Client: The target is a protein adenylyltransferase, with this sequence: MKKITDKKEEIISFISTHKAEFVQKYGVEKIGIFGSFARGDAYEGSDIDVVVELAKPDMFFLIGVKQAIEEAFGSKVDIVRLRNNMNVTLKRRIERDAIYV

The starting design is a 94-residue minibinder: NLKKLLKDLEEFLKDFNKIYKEYEKEEDAKEKMKILKKMRKLLDKLSKKLRKFDEENPDISDEEEKKIYKKLDKIYRKVRPPLEYMEELAKREQ

Predicted starting complex, target first:
Amino acid sequence: MKKITDKKEEIISFISTHKAEFVQKYGVEKIGIFGSFARGDAYEGSDIDVVVELAKPDMFFLIGVKQAIEEAFGSKVDIVRLRNNMNVTLKRRIERDAIYV
Amino acid sequence: NLKKLLKDLEEFLKDFNKIYKEYEKEEDAKEKMKILKKMRKLLDKLSKKLRKFDEENPDISDEEEKKIYKKLDKIYRKVRPPLEYMEELAKREQ
Repeated sequence: MKKITDKKEEIISFISTHKAEFVQKYGVEKIGIFGSFARGDAYEGSDIDVVVELAKPDMFFLIGVKQAIEEAFGSKVDIVRLRNNMNVTLKRRIERDAIYV
Repeated sequence: NLKKLLKDLEEFLKDFNKIYKEYEKEEDAKEKMKILKKMRKLLDKLSKKLRKFDEENPDISDEEEKKIYKKLDKIYRKVRPPLEYMEELAKREQ
């Protein structure tokens, strides 16, 4: 079973390479992937699940990060902002699975 | 509340488009910079509204959050290219 593990590494590499830009332009404090790509069970049509922590809570900057990744990979990105009051099940999944770059 | 925020996002887009039309008509670099500063203030005002909404609504549902992100995504696709052009040109004027 092949994968998609190459795409995982490409996503991580892209985020790593562009992290300084995300910090400067969008106020990113932490950024990582979670979900199927982080777990290693993604398929070709899988969404890219991204988690971010912003220095200031600003949904507009969150969308900027989302679109930058979507444009690079041509894939749908589901972006989640870390919040104190986020859905507990989602929070636990991120804590368990996330790979921060 | 959510309905008010969504309305504020529409008003932002209208104001953005109006200011960008002023920018496109202007040929003088100093006047273009003044218009860019006006645009930056509009963006800052929107950012403050979004931050305030976040602080006041920590328990928004996933459905409500998705509506906001969908609207923001649409707006950002429209404003990002002209905003990047304006900022890039301003860098070259330094």

Where do they meet?

Consultant: Binder helices 2 and 3 cover a hydrophobic patch formed by target M59, F60, L62 and I63, ringed by polar target residues including D58, K66, Q67, E70 and R81. All structures and outcomes here are computed predictions, untested by experiment.

Client: Does P58R/R80P weaken the binder's hold on the target?

Consultant: Yes, the predicted hold is weaker. Binder P58 originally grazes target R83 and N85, while R80 pairs with target E71. The variant has no reliable pose. Proline may disrupt helix 3, but neither substitution is tested alone.

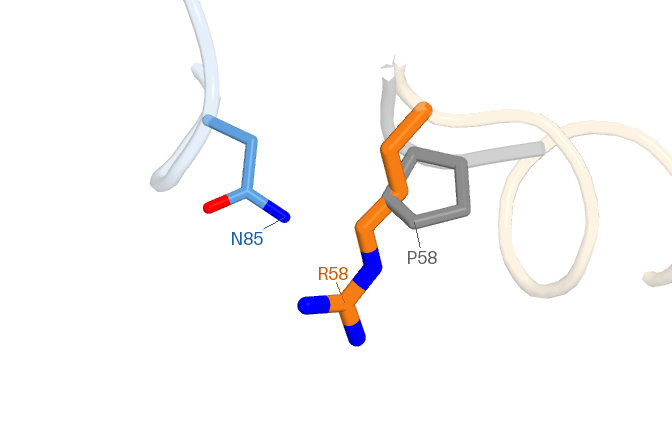
P58R near target N85, with the variant laid onto the earlier pose, the old side chain gray, the new orange and the target blue. These views use one predicted model apiece and draw its polar contacts as dashes; only those that persist from model to model count as bonds in the text.

Client: Relative to the starting design, is L43F/D62R tighter or looser?

Consultant: Tighter, as modelled, so it becomes the incumbent, the design that further substitutions build on. In helix 2, F43 meets target F60 as leucine does. In helix 3, position 62 goes from brushing target N87 to a salt bridge with target D78 and a hydrogen bond to the target's I79 backbone. Binder K66 also pairs with that aspartate. Aromatic packing and better charge matching could both contribute.

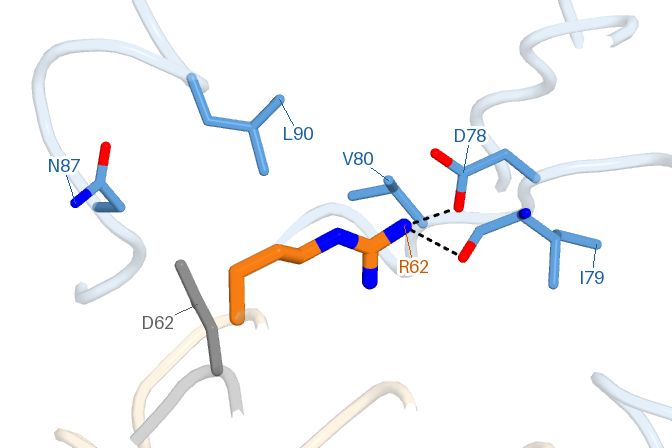
D62R beside target D78, I79 and N87.

Client: Tighter or looser after R62I/E84K?

Consultant: Looser, by prediction, with no dependable pose. Isoleucine cannot reproduce arginine's bonds to target D78 and I79, which may matter. Binder E84 has no stable contact to lose, though its charge reversal could still contribute.

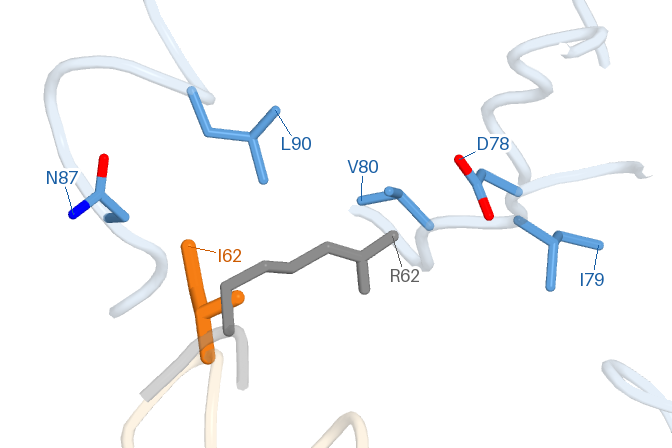
R62I near target D78 and I79.

Client: True or false: Y69W/R80Q binds less well than the incumbent.

Consultant: True, it is predicted to bind less well. Binder Y69 nestles against target M59, L62, I63 and I79, and R80 bonds to target Q67 and E71. Tryptophan may be too bulky, and glutamine lacks the charge, but the variant's placement is too uncertain to tell.

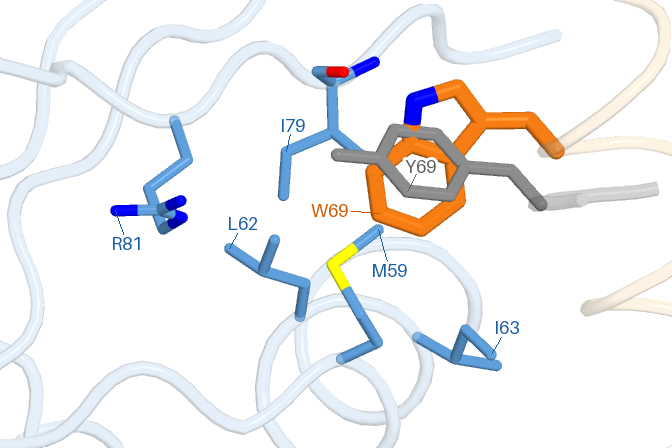
Y69W among target M59, L62, I63 and I79.

Client: How does L72M/D73Q compare in affinity?

Consultant: It closely matches the incumbent in prediction and is not kept. M72 retains leucine's contacts with target M59 and I63 and adds F60. Q73 gives up bonds to target K66 and Q67 but hydrogen-bonds to target E70, which aspartate likely repels. Gains and losses may cancel.

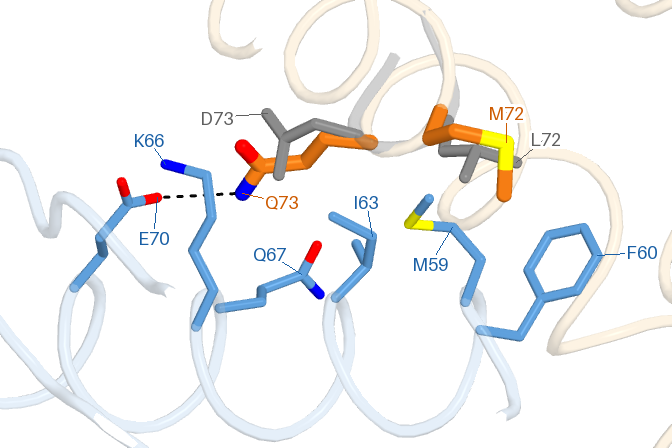
L72M/D73Q with target M59, F60, I63, K66, Q67 and E70.

Client: Does S47N reduce the hold?

Consultant: No, the modelled hold becomes firmer, and this is the new incumbent. Like serine, this helix 2 asparagine hydrogen-bonds to target D58, but it also rests against that residue and bonds to the target's M59 backbone. The longer amide seems to reach a partner that serine misses.

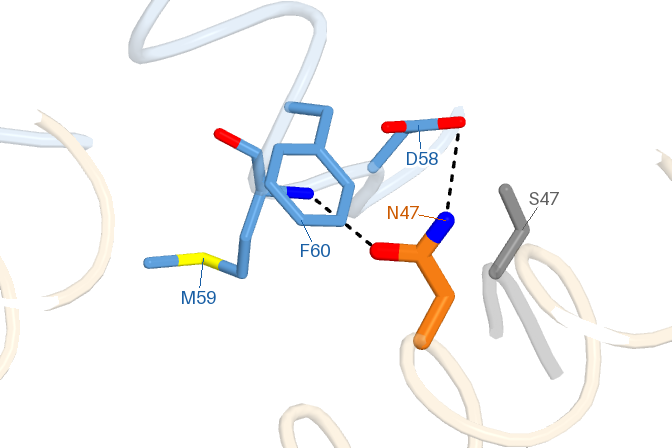
S47N beside target D58, M59 and F60.

Client: Is K66E/R77E a tighter or a looser binder than the incumbent?

Consultant: Looser, the prediction says. Binder K66 and R77 lose their salt bridges to target D78 and E70, and bridges to target R81 and R83 vanish too. These helix 3 positions face acidic residues, so glutamates probably suit them poorly.

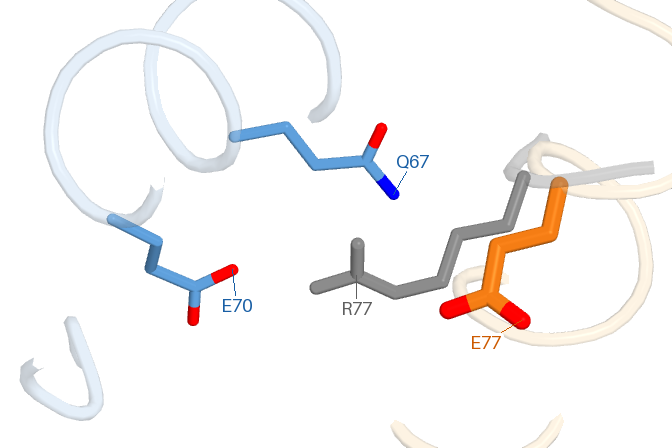
R77E near target Q67 and E70.

Client: Tighter or looser with D59T/Y76G?

Consultant: Predicted binding is looser. Binder Y76 lies across target F60, I63 and Q67, a surface glycine hardly reaches. Binder loop residue 59 loses only a glancing contact with target N87. Lost packing and a floppier helix 3 are plausible causes, though Y76G is not isolated.

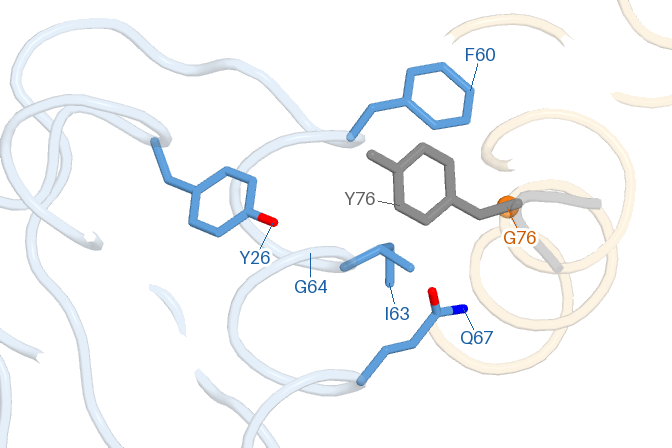
Y76G facing target F60, I63 and Q67.

Client: True or false: R62H weakens binding.

Consultant: False; it is expected to bind about as well, and the incumbent stays. In this incumbent, R62 leans on target L90, whereas histidine just skims target D78. Arginine itself therefore seems dispensable here.

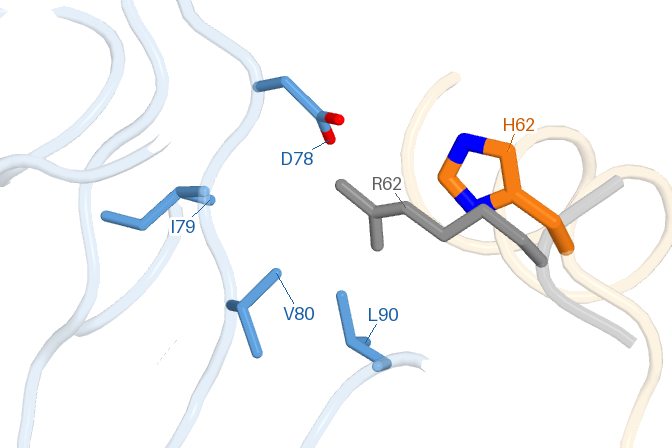
R62H near target D78 and L90.

Client: How does R51Y/R62V measure up?

Consultant: Its computed affinity is about level, so it is not adopted. Tyrosine at 51 keeps arginine's contact with target P57, while valine at 62 loses target L90 and finds no lasting partner.

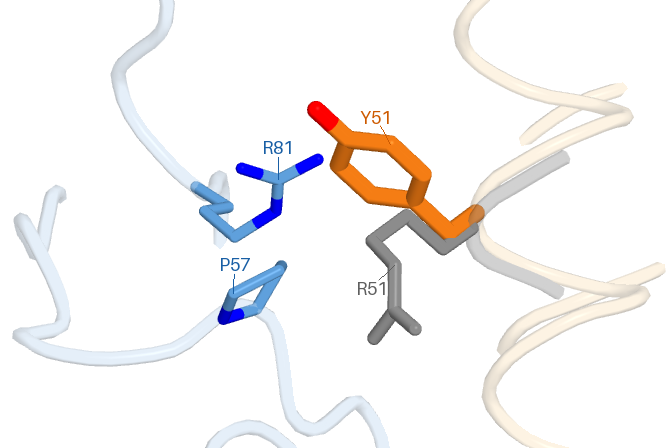
R51Y beside target P57 and R81.

Client: Does R62V alone loosen the hold?

Consultant: Yes, the predicted hold is reduced. Valine again finds no partner, and the bridge from binder K66 to target D78 disappears, as does Y69's contact with target I79. This suggests that R51Y offsets a cost in the paired variant, perhaps because an uncharged side chain suits that spot.

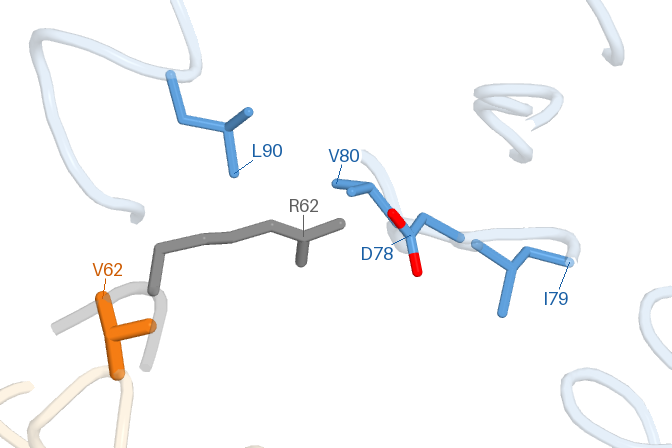
R62V near target D78, I79 and L90.

Client: Against the incumbent, is N47L/D73L tighter or looser?

Consultant: Looser, as modelled. L47 touches target F60 but cannot make asparagine's hydrogen bonds to target D58 and the M59 backbone. L73 rests on target I63 and Q67, giving up aspartate's bonds to target K66 and Q67. The added hydrophobic contact apparently does not repay the lost polar bonds, though either substitution could be responsible.

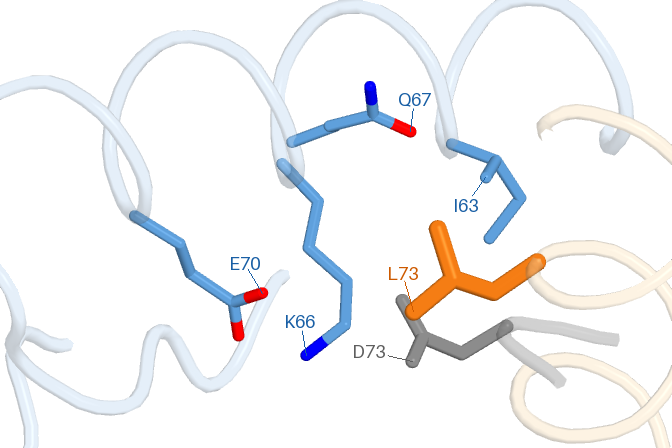
D73L beside target I63, K66, Q67 and E70.

Client: Tighter or looser after R51L?

Consultant: Far tighter in prediction, and it becomes the incumbent. Leucine keeps the contact with target P57 and adds M59, while binder E55 gains a hydrogen bond to target N85. Leucine plausibly extends the hydrophobic face of helix 2 and removes a positive charge near target R81.

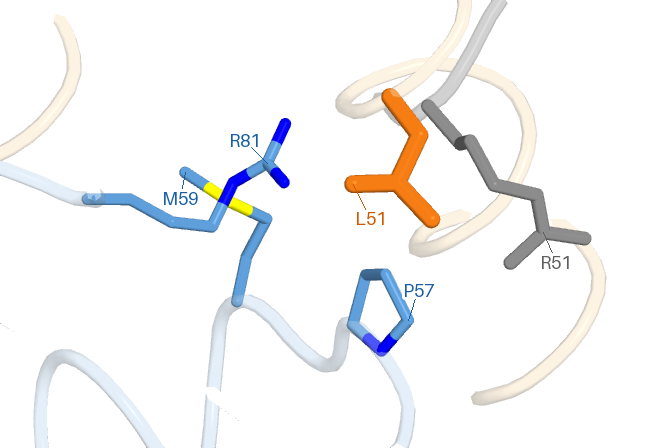
R51L with target P57, M59 and R81.

Client: True or false: D54Q binds less well than the incumbent.

Consultant: False; modelled binding is about the same, and D54 stays. Glutamine swaps the salt bridge with target R81 for a hydrogen bond, still touches target R83 and adds M59. A neutral polar group appears sufficient.

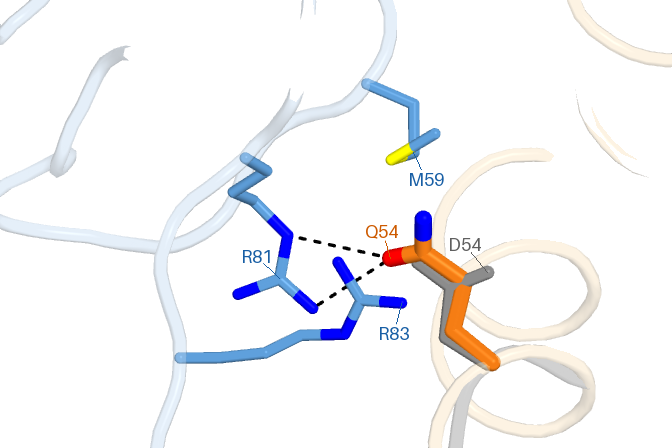
D54Q with target M59, R81 and R83.

Client: How does M33L/Y69H compare in affinity?

Consultant: It is predicted to outperform the incumbent, and both substitutions carry forward. H69 gives up tyrosine's contacts with target M59 and L62, keeps I63 and I79, and hydrogen-bonds to the target's I79 backbone. The smaller polar ring may fit this edge of the patch better. Binder residue 33 makes no consistent target contact in either form, but an indirect contribution remains possible.

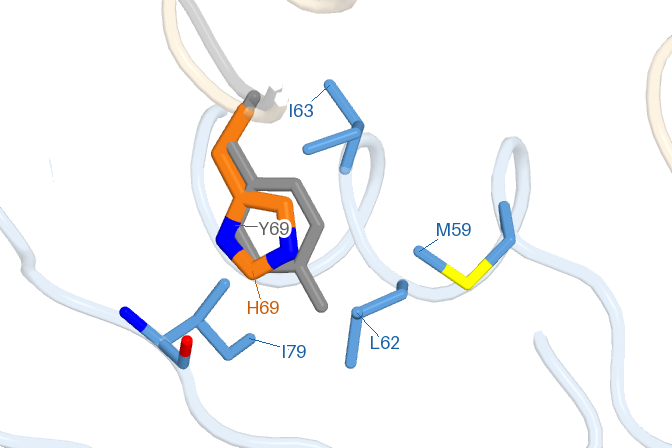
Y69H among target M59, L62, I63 and I79.

Client: Does F12I/N47R reduce the hold?

Consultant: Yes, the computed hold is greatly reduced. In helix 1, isoleucine loses phenylalanine's contact with target F60. R47 pairs with target D58 and touches F60, but forfeits asparagine's hydrogen bonds to the target backbone at P57 and M59. The new salt bridge apparently cannot cover the combined losses.

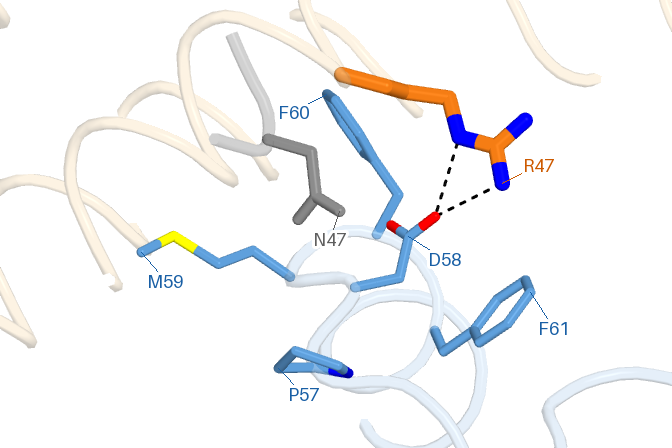
N47R beside target P57, D58, M59 and F60.

Client: Is L50I/L51E tighter or looser than the incumbent?

Consultant: Far looser in prediction. Position 50 still meets target M59, but E51 keeps only target P57, and binder H69 loses its backbone bond. A carboxylate beside the hydrophobic patch is probably costly, although branched isoleucine may also disturb the helix.

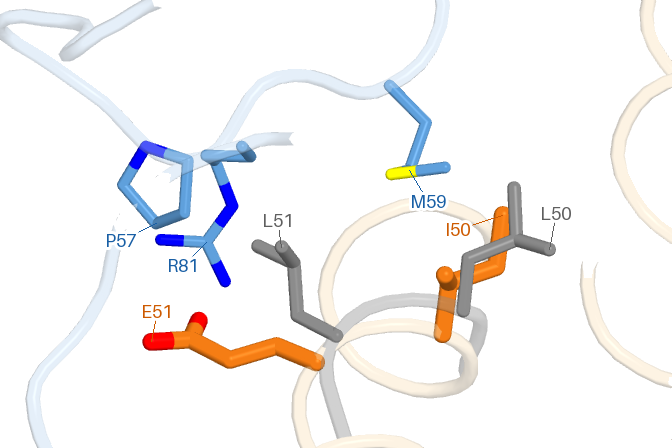
L50I/L51E near target P57, M59 and R81.

Client: Tighter or looser with L50F/L72Q?

Consultant: Predicted binding is much looser. F50 still contacts target M59, while Q72 keeps target M59 and I63 but loses F60. Binder L51 comes away from target M59, and H69 loses its backbone bond. Bulk at 50 may shift the packing, and a polar amide at 72 may suit the oily surface poorly.

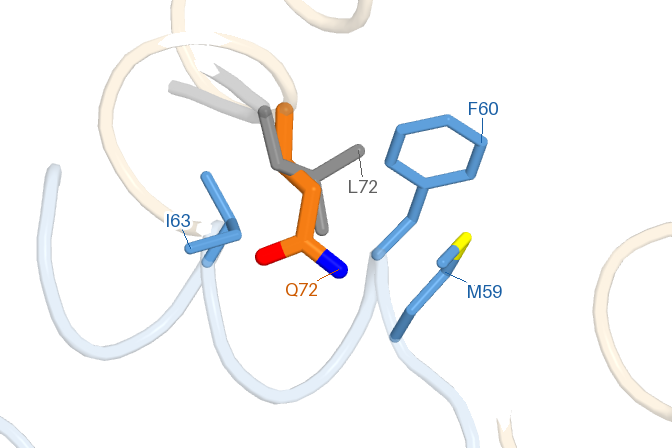
L72Q facing target M59, F60 and I63.

Client: Which design is best overall?

Consultant: The one carrying M33L/L43F/S47N/R51L/D62R/Y69H, predicted to bind far better than the start, with a confidently modelled interface: NLKKLLKDLEEFLKDFNKIYKEYEKEEDAKEKLKILKKMRKLFDKLNKKLLKFDEENPDISREEEKKIHKKLDKIYRKVRPPLEYMEELAKREQ

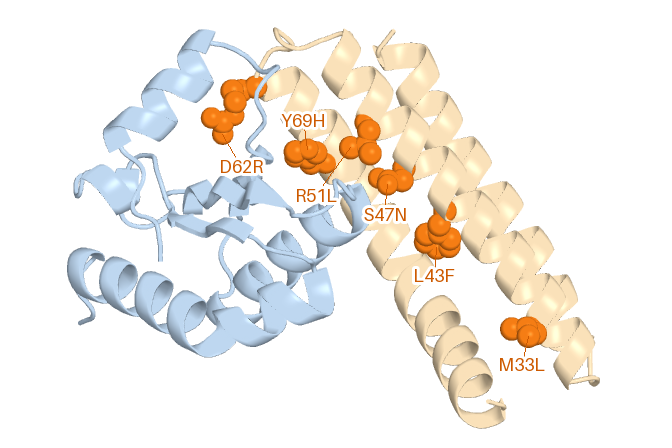
The final complex, with the target pale blue, the binder pale orange and side chains that differ from the start as orange spheres.

Client: What does this target want from a binder?

Consultant: The predictions favor hydrophobic cover over target P57, M59, F60 and I63, supplied by binder F12, F43, L46, L50, L51, L72 and Y76. Beside that patch, they favor compact side chains that hydrogen-bond to the target backbone, namely binder N47 and H69. Leucine at 51 and asparagine at 47 have the clearest support, since each helps as a single substitution.

At the rim, they favor positive binder residues at 66 and 77, opposite target D78 and E70, and accept arginine or histidine at 62 and aspartate or glutamine at 54. They disfavor valine at 62 on its own. From paired substitutions, and so less certainly, they also disfavor acids at 51, 66 and 77, arginine or leucine at 47, leucine at 73, larger rings at 50 and 69, glutamine at 72, and glycine or proline within helix 3.